# Side-chain replacements in a nanobody against a helix-turn-helix protein

The target was a helix-turn-helix domain-containing protein from Pseudomonadota: MNRNKTKTSINAPDWHRAQIQCALRMKGYSLAQLSREYGLSSGTLANALSKPWLKGELIIAMKIGIPPEKIWPSRYYDDEKPVKRILRKVY

The starting nanobody was: AVQLQASGGGFVQPGGSLRLSCAASGFDFTTVYDGWFRQAPGKEREFVSAINRGFGTTYYADSVKGRFTISRDNSKNTVYLQMNSLRAEDTATYYCARSNIVVLGGVFEVSDFAVWGQGTQVTVSS

This is the structural model for those sequences.
């Protein structure tokens, strides 16, 4: 592909979970460690890899250093339009 | 809960500079953006600037681009607004705020922000 590194592709596929875990490991983190750092049980952050969960996505993306919409485009765009994602406390 | 305290306002001559600070008490994981809004007498509160908490991406209203700089000191849980080349039309009460909404495209509205600080007055006059 002659197109240079683009920072955003709305139609790009989501990163594979292995790709996400590798990126975290290269930054010195594991999902279990991050879960505990954020007051969650050790297995909880892994849920963000399996299904939409904004809180987990933001934590992972911040530690990797890549905007979450580049990691999971399908969760942040609907038919190429940005989806407004709200981080609410659920009680 | 997070509480925000804005400070650093004052009286300044046109062309002058001020730096506003917004200190936050507590740490929470629901904040996506730190932002600044302003409200002049008789006008609605308007967006000035925002910074993405994780990545540090900055956003500015067209009226302040090139003159204002938003920054964040993570170690102090404090957001700053450096205001240079101040003009009379910058006179307003400035408010800091936090948003828990992911906003792609950089269009920020008052309704996107859930936590607000007290205002600090900035007056630009000869």
């Amino acid at each position: 592909m002659n197109r240079n590194k683009t920072k955003t592709s709305i139609n790009a596929p989501d990163w594979h979970r292995a790709q996400i875990q590798c990126a975290l490991r290269m930054k010195g983190y594991s999902l279990a460690q991050l879960s505990r750092e954020y007051g969650l049980s050790s297995g909880t952050l892994a849920n963000a890899l399996s299904k939409p969960w904004l809180k987990g996505e933001l934590i992972i993306a911040m530690k990797i250093g890549i905007p979450p919409e580049k990691i999971w485009p399908s969760r942040y765009y609907d038919d190429e339009k940005p989806v407004k994602r709200i981080l609410r406390k659920v009680y | 809960a997070v509480q925000l305290q804005a400070s650093g306002g004052g009286f300044v001559q046109p062309g002058g500079s001020l730096r506003l600070s917004c200190a936050a008490s507590g740490f929470d994981f629901t904040t996506v953006y730190d932002g600044w809004f302003r409200q002049a007498p008789g006008k609605e509160r308007e967006f000035v600037s925002a910074i993405n908490r994780g990545f540090g991406t900055t956003y500015y209203a067209d009226s302040v681009k090139g003159r204002f700089t938003i920054s964040r000191d993570n170690s102090k849980n404090t957001v700053y607004l450096q205001m240079n080349s101040l003009r009379a039309e910058d006179t307003a009460t400035y408010y800091c705020a936090r948003s828990n909404i992911v906003v792609l495209g950089g269009v920020f509205e008052v309704s996107d922000f859930a936590v607000w600080g007290q205002g600090t007055q900035v007056t630009v006059s000869s």

Residues are numbered sequentially along each chain, without an antibody scheme. The target site included helical residues such as Leu54, Lys55, Leu58, Met62, Glu69 and Tyr76, along with Lys84 and the strand from Arg85 to Arg88. All structures and binding effects described here were computed, and none was measured.

## Serine in place of Thr30, glutamate in place of Leu104

The first mutant altered Thr30 in CDR1 and Leu104 in CDR3, whose contacts were unknown because the starting nanobody could not be placed reliably on the target. Predicted binding was reduced. The mutant's placement was also uncertain.

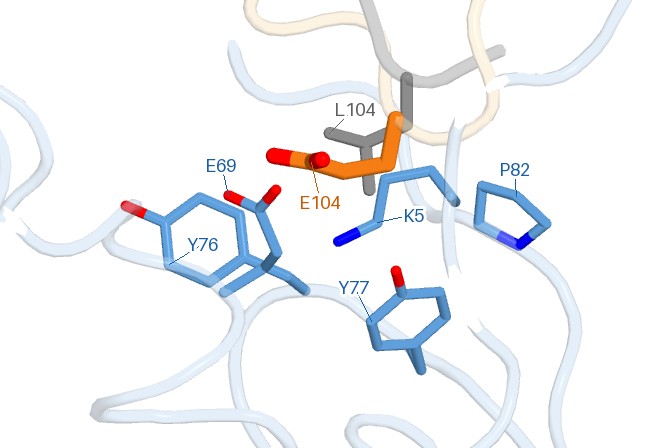
Glutamate (orange) in place of Leu104 (gray), with target residues including Glu69, Tyr76 and Tyr77 in blue. In every panel, a dashed line is a polar contact in that particular model; a bond that most other predictions lack is treated as absent in the text.

## Valine in place of Phe55

In CDR2 of the starting design, Phe55 gave way to the smaller valine. This was predicted to be deleterious. The ring may have mattered, but no dependable structure showed how.

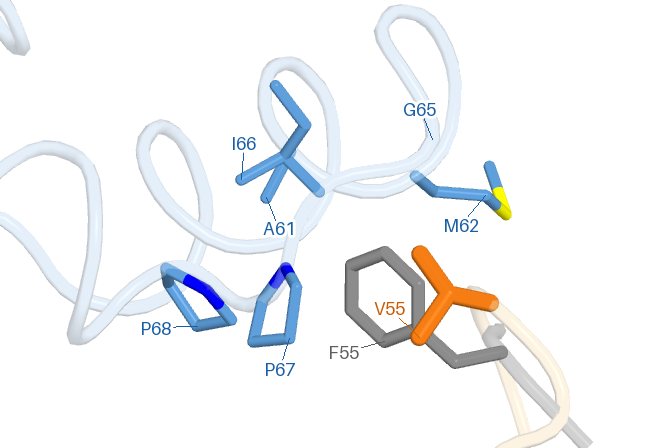
Valine in place of Phe55, with target Met62, Ile66 and Pro67.

## Methionine in place of Phe29, tryptophan in place of Phe55

This mutant removed a ring from CDR1 and enlarged one in CDR2. The pair was expected to reduce affinity relative to the start, and the binding geometry stayed unresolved.

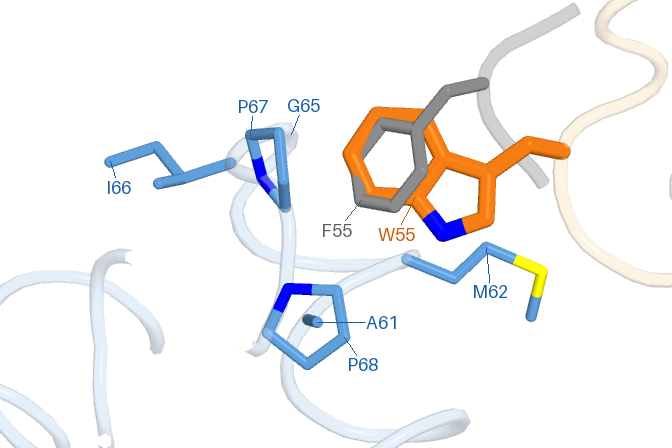
Tryptophan in place of Phe55, with target Ala61, Met62 and Pro68.

## Leucine in place of Thr30, aspartate in place of Asn100

CDR1 received a hydrophobic side chain and CDR3 a negative charge. Predicted binding fell below that of the start, with no trustworthy contacts to explain why.

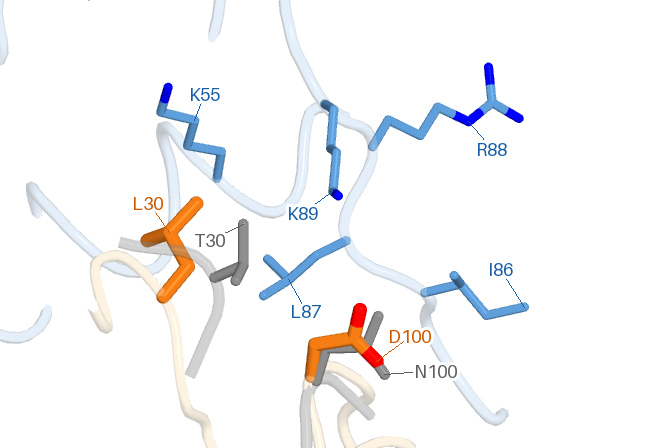
Aspartate in place of Asn100 and leucine in place of Thr30, with target Ile86 through Lys89.

## Histidine in place of Phe55, arginine in place of Asp112

A more polar ring in CDR2 accompanied a charge reversal in CDR3. Together they were predicted to be deleterious, and the nanobody again lacked a clear orientation.

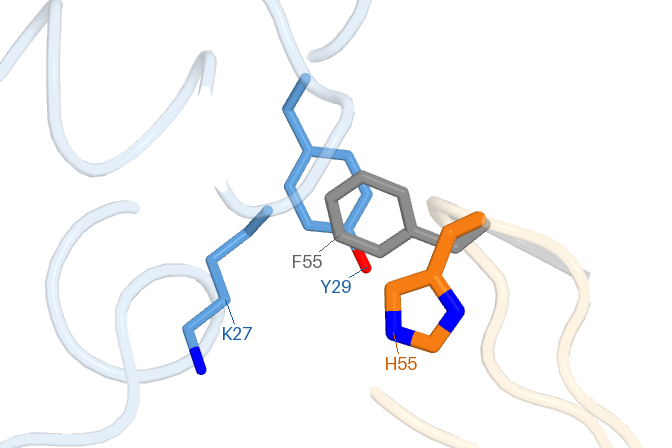
Histidine in place of Phe55, with the earlier binder overlaid on the mutant's pose, and target Lys27 and Tyr29.

## Valine in place of Phe55, asparagine in place of Asp112

The CDR2 valine returned, now with a charge removed from CDR3. Predicted binding was reduced against the start, as with valine alone, and the complex remained uncertain.

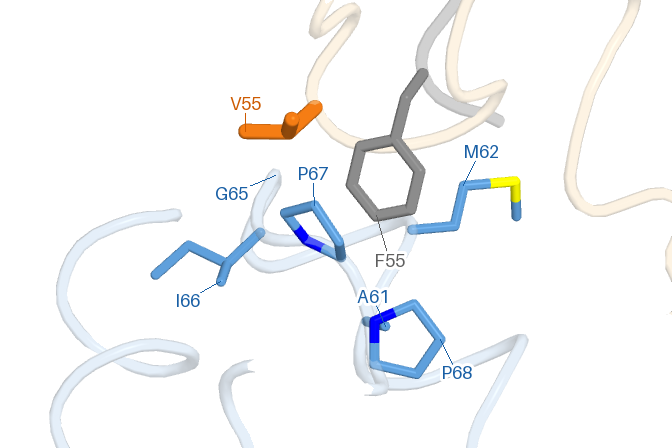
Valine in place of Phe55, with target Met62, Pro67 and Pro68.

## Serine in place of Gly54, phenylalanine in place of Leu104

These replacements added a hydroxyl to CDR2 and a ring to CDR3. They were expected to reduce affinity. No reliable placement emerged, and the start remained the best design so far.

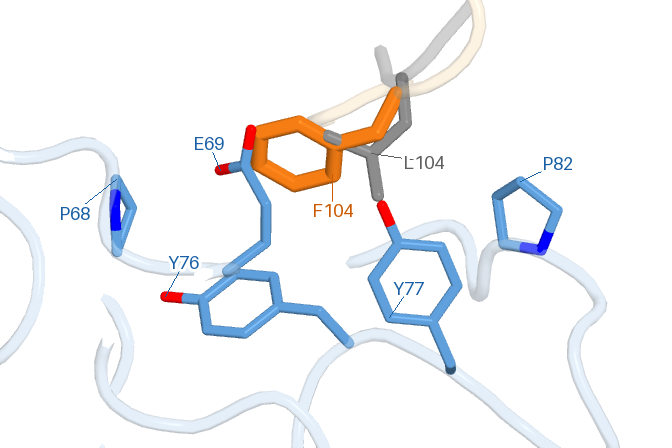
Phenylalanine in place of Leu104, with target Tyr76, Tyr77 and Pro82.

## Tyrosine in place of Val102

In CDR3, the short Val102 became a longer aromatic residue with a polar tip. Predicted binding was greatly improved, making this the best design so far.

The nanobody now adopted a well-defined position. Its Tyr102 lay against target Leu54, Leu58, Pro68, Glu69 and Tyr76 and hydrogen-bonded to Glu69, while its backbone paired with that of target Arg85. The ring probably filled a largely hydrophobic space that valine could not span, bringing the hydroxyl within reach of the carboxylate.

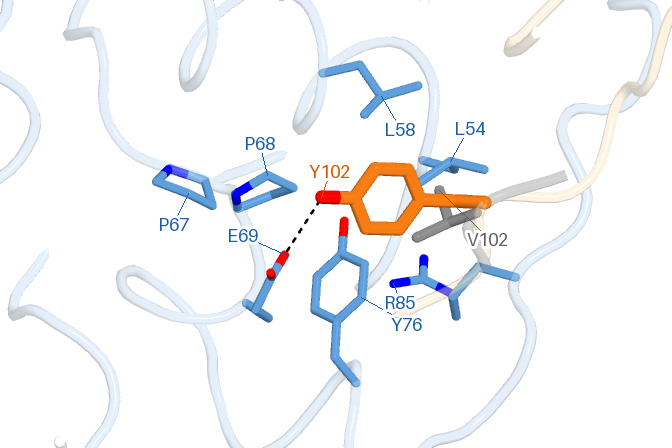
Tyrosine in place of Val102, with target Leu54, Leu58, Glu69 and Tyr76.

## Threonine in place of Gly54, phenylalanine in place of Tyr102

Binder Gly54 had only grazed target Met62, while Tyr102 held the hydrogen bond to target Glu69. Replacing both was predicted to be strongly deleterious.

Thr54 reached target Leu58 and Met62, and Phe102 kept most of the ring's contacts but lost Glu69. Binder Thr30 also parted from target Leu87, and binder Phe55 from target Ile66 and Pro67. The missing tyrosine hydroxyl was a plausible cause, though threonine may have contributed.

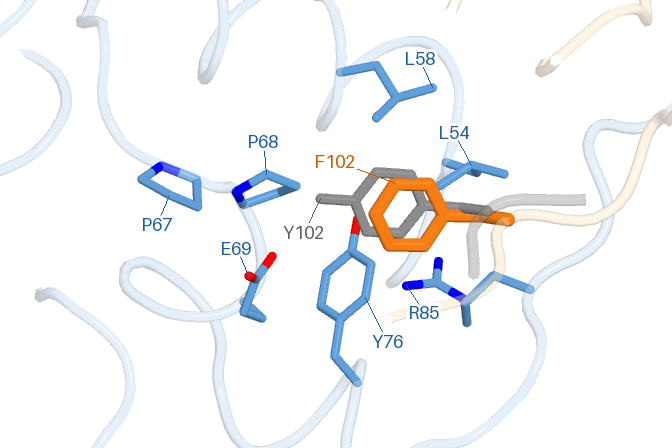
Phenylalanine in place of Tyr102, with target Leu58, Glu69 and Arg85.

## Leucine in place of Asn100, lysine in place of Leu104

Binder Asn100 had shared a backbone hydrogen bond with target Leu87, and binder Leu104 had rested against target Glu69, Tyr76, Tyr77 and Pro82. The mutant's predicted binding was sharply reduced.

It could no longer be placed reliably. Setting a charged lysine among the target's rings may have been costly, but that effect could not be separated from the leucine's.

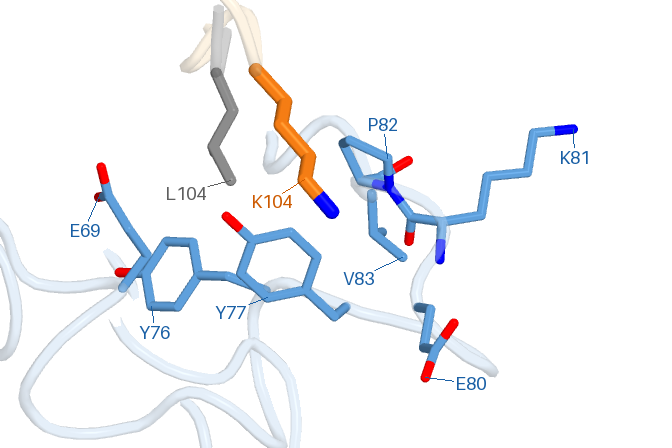
Lysine in place of Leu104, overlaid on the earlier design's pose, with target Tyr76, Tyr77 and Pro82.

## Isoleucine in place of Val32, phenylalanine in place of Gly54

Val32 in CDR1 had touched target Leu87, and Gly54 in CDR2 had scarcely reached target Met62. Enlarging both was expected to enhance affinity, and both replacements were carried forward with Tyr102.

Ile32 added contact with target Leu58, while Phe54 covered target Leu58, Met62 and Leu87. Binder Asn100 gained a hydrogen bond to the Leu87 backbone, although binder Phe55 left target Ile66. Fuller burial of this hydrophobic patch likely explained the pair's benefit.

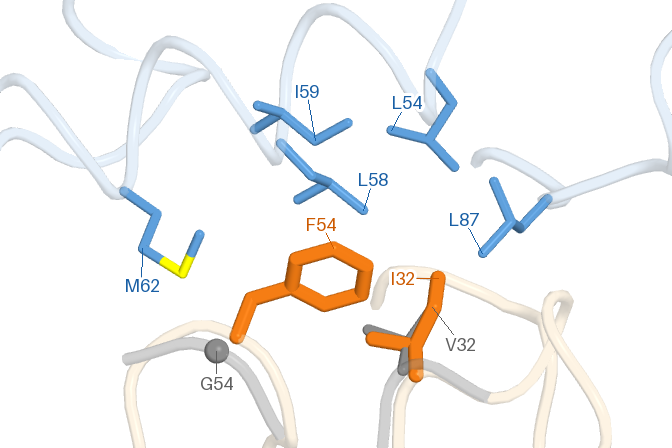
Phenylalanine in place of Gly54 and isoleucine in place of Val32, with target Leu58, Met62 and Leu87.

## Asparagine in place of Phe54, glycine in place of Tyr102

Both binder rings had leaned on target Leu58, with Phe54 also meeting Met62 and Tyr102 bonding to Glu69. Their replacement was expected to reduce affinity severely. The defined binding geometry disappeared, probably because so much nonpolar surface was removed at once.

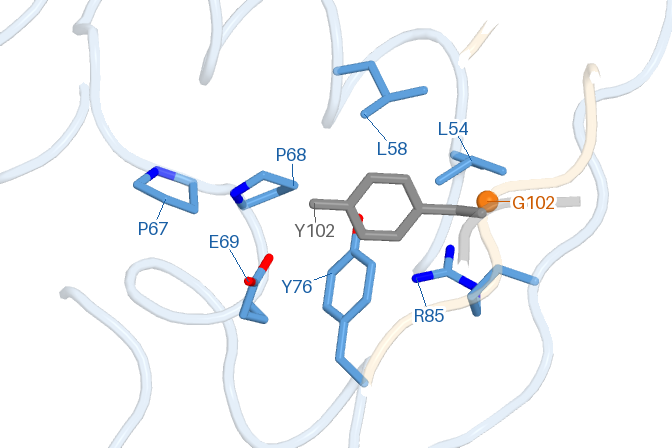
Glycine in place of Tyr102, with target Leu54, Leu58 and Glu69.

## Valine in place of Thr30, tyrosine in place of Phe54

Binder Thr30 had lain along target Leu87, Arg88 and Lys89, and binder Phe54 over target Leu58, Met62 and Leu87. The combination was predicted to be beneficial and became the best design so far.

Val30 kept the same neighbors. Tyr54 gave up Leu87 but retained Leu58 and Met62 and hydrogen-bonded to target Lys55, while binder Phe55 regained target Ile66. The new bond, the less polar valine or both may have helped.

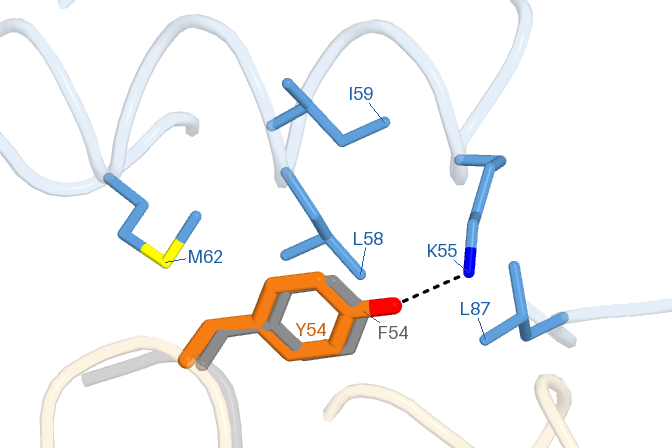
Tyrosine in place of Phe54, with target Lys55, Leu58 and Met62.

## Leucine in place of Tyr54, tryptophan in place of Ile101

Binder Tyr54 had bonded to target Lys55, and Ile101 in CDR3 had touched target Lys84. Predicted binding was much reduced.

Leu54 of the binder still met target Leu58 and Met62 but could not bond to Lys55. Trp101 spread across target Lys84, Arg85 and Ile86, and its CDR3 neighbors gained contacts there, while binder Val30 lost target Arg88 and binder Phe55 lost target Ile66. Extra contact along the strand apparently did not offset the losses.

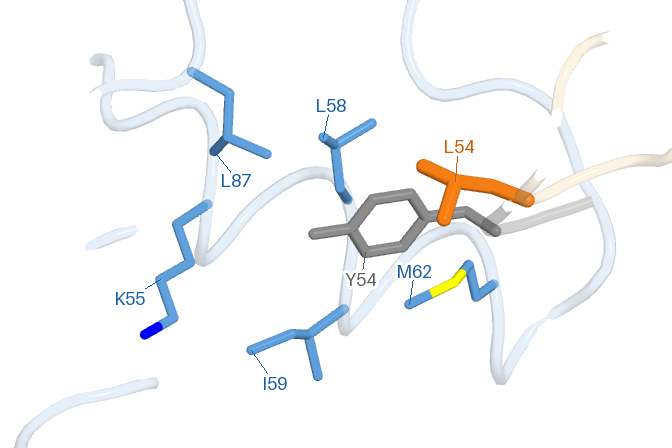
Leucine in place of Tyr54, with target Lys55, Leu58 and Met62.

## Isoleucine in place of Asn100

Binder Asn100 had hydrogen-bonded to the backbone of target Leu87 through both its main chain and its side chain. This single replacement was predicted to be deleterious.

Ile100 kept the main-chain bond and touched target Ile86, but the side-chain bond vanished, as did the one between binder Tyr54 and target Lys55. An amide probably suited the strand's polar backbone better than a hydrocarbon did.

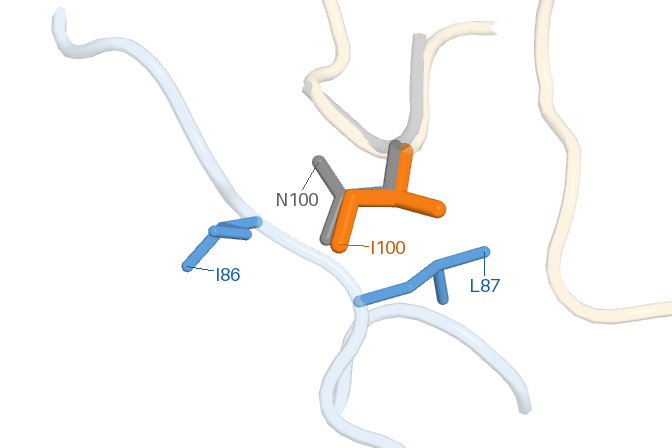
Isoleucine in place of Asn100, with target Ile86 and Leu87.

## Glutamine in place of Tyr102, tryptophan in place of Asp112

Binder Tyr102 had nestled among the target's helical residues, and binder Asp112 had formed a salt bridge with target Lys84. A large reduction in affinity was predicted.

Gln102 retained only contact with target Leu54 and the backbone bond to Arg85, while Trp112 touched Lys84 without pairing its charge. CDR2 also lost its bond to target Lys55 and its contacts with Ile66 and Pro67. Losing either the ring or the salt bridge could have been responsible.

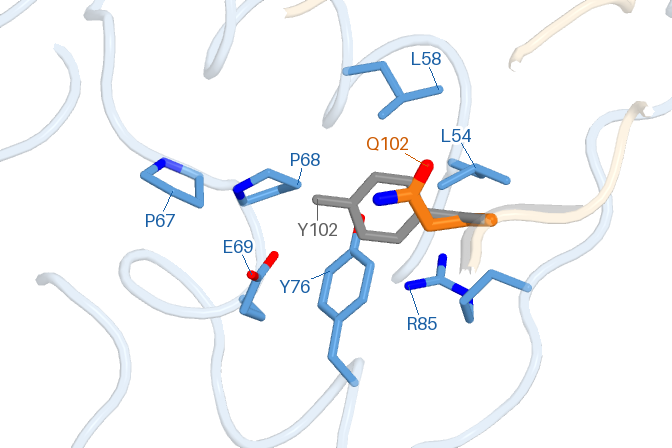
Glutamine in place of Tyr102, with target Leu54, Glu69 and Arg85.

## The final design and what the target favors

The best design overall carried Val30, Ile32, Tyr54 and Tyr102, and its predicted binding was far better than the start's: AVQLQASGGGFVQPGGSLRLSCAASGFDFVTIYDGWFRQAPGKEREFVSAINRYFGTTYYADSVKGRFTISRDNSKNTVYLQMNSLRAEDTATYYCARSNIYVLGGVFEVSDFAVWGQGTQVTVSS

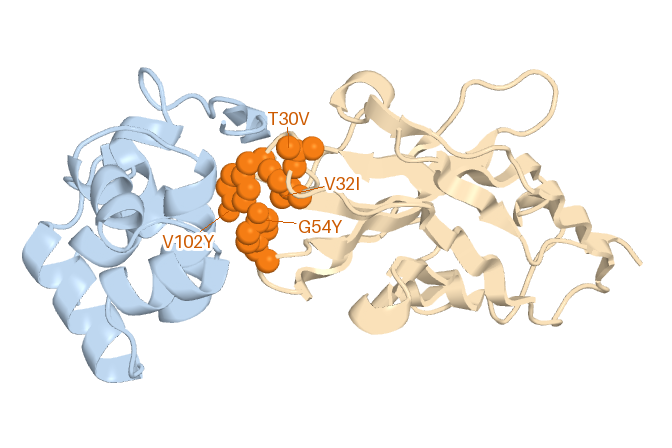
The final complex, with the target pale blue, the binder pale orange and side chains that differ from the start as orange spheres.

The predictions most clearly favored tyrosine at binder position 102, with a ring for the hydrophobic surface around target Leu54 and Leu58 and a hydroxyl for Glu69. They favored similar chemistry at binder position 54, covering target Leu58 and Met62 while bonding to Lys55, and branched nonpolar residues at positions 30 and 32 beside target Leu87. These latter preferences rested on paired replacements.

The modelled interface also drew on binder Phe55 near target Met62 and Pro67, Leu104 against target Tyr76 and Tyr77, Asn100 along the strand, and the acidic Glu109 and Asp112 beside target Lys84.

The predictions argued against valine at binder position 55 and isoleucine at 100. Less directly, they disfavored stripping the ring or hydroxyl from Tyr102, putting a charge at 104 or removing the one at 112. Overall, they favored covering the target's hydrophobic patch while keeping hydrogen bonds to the polar groups around it.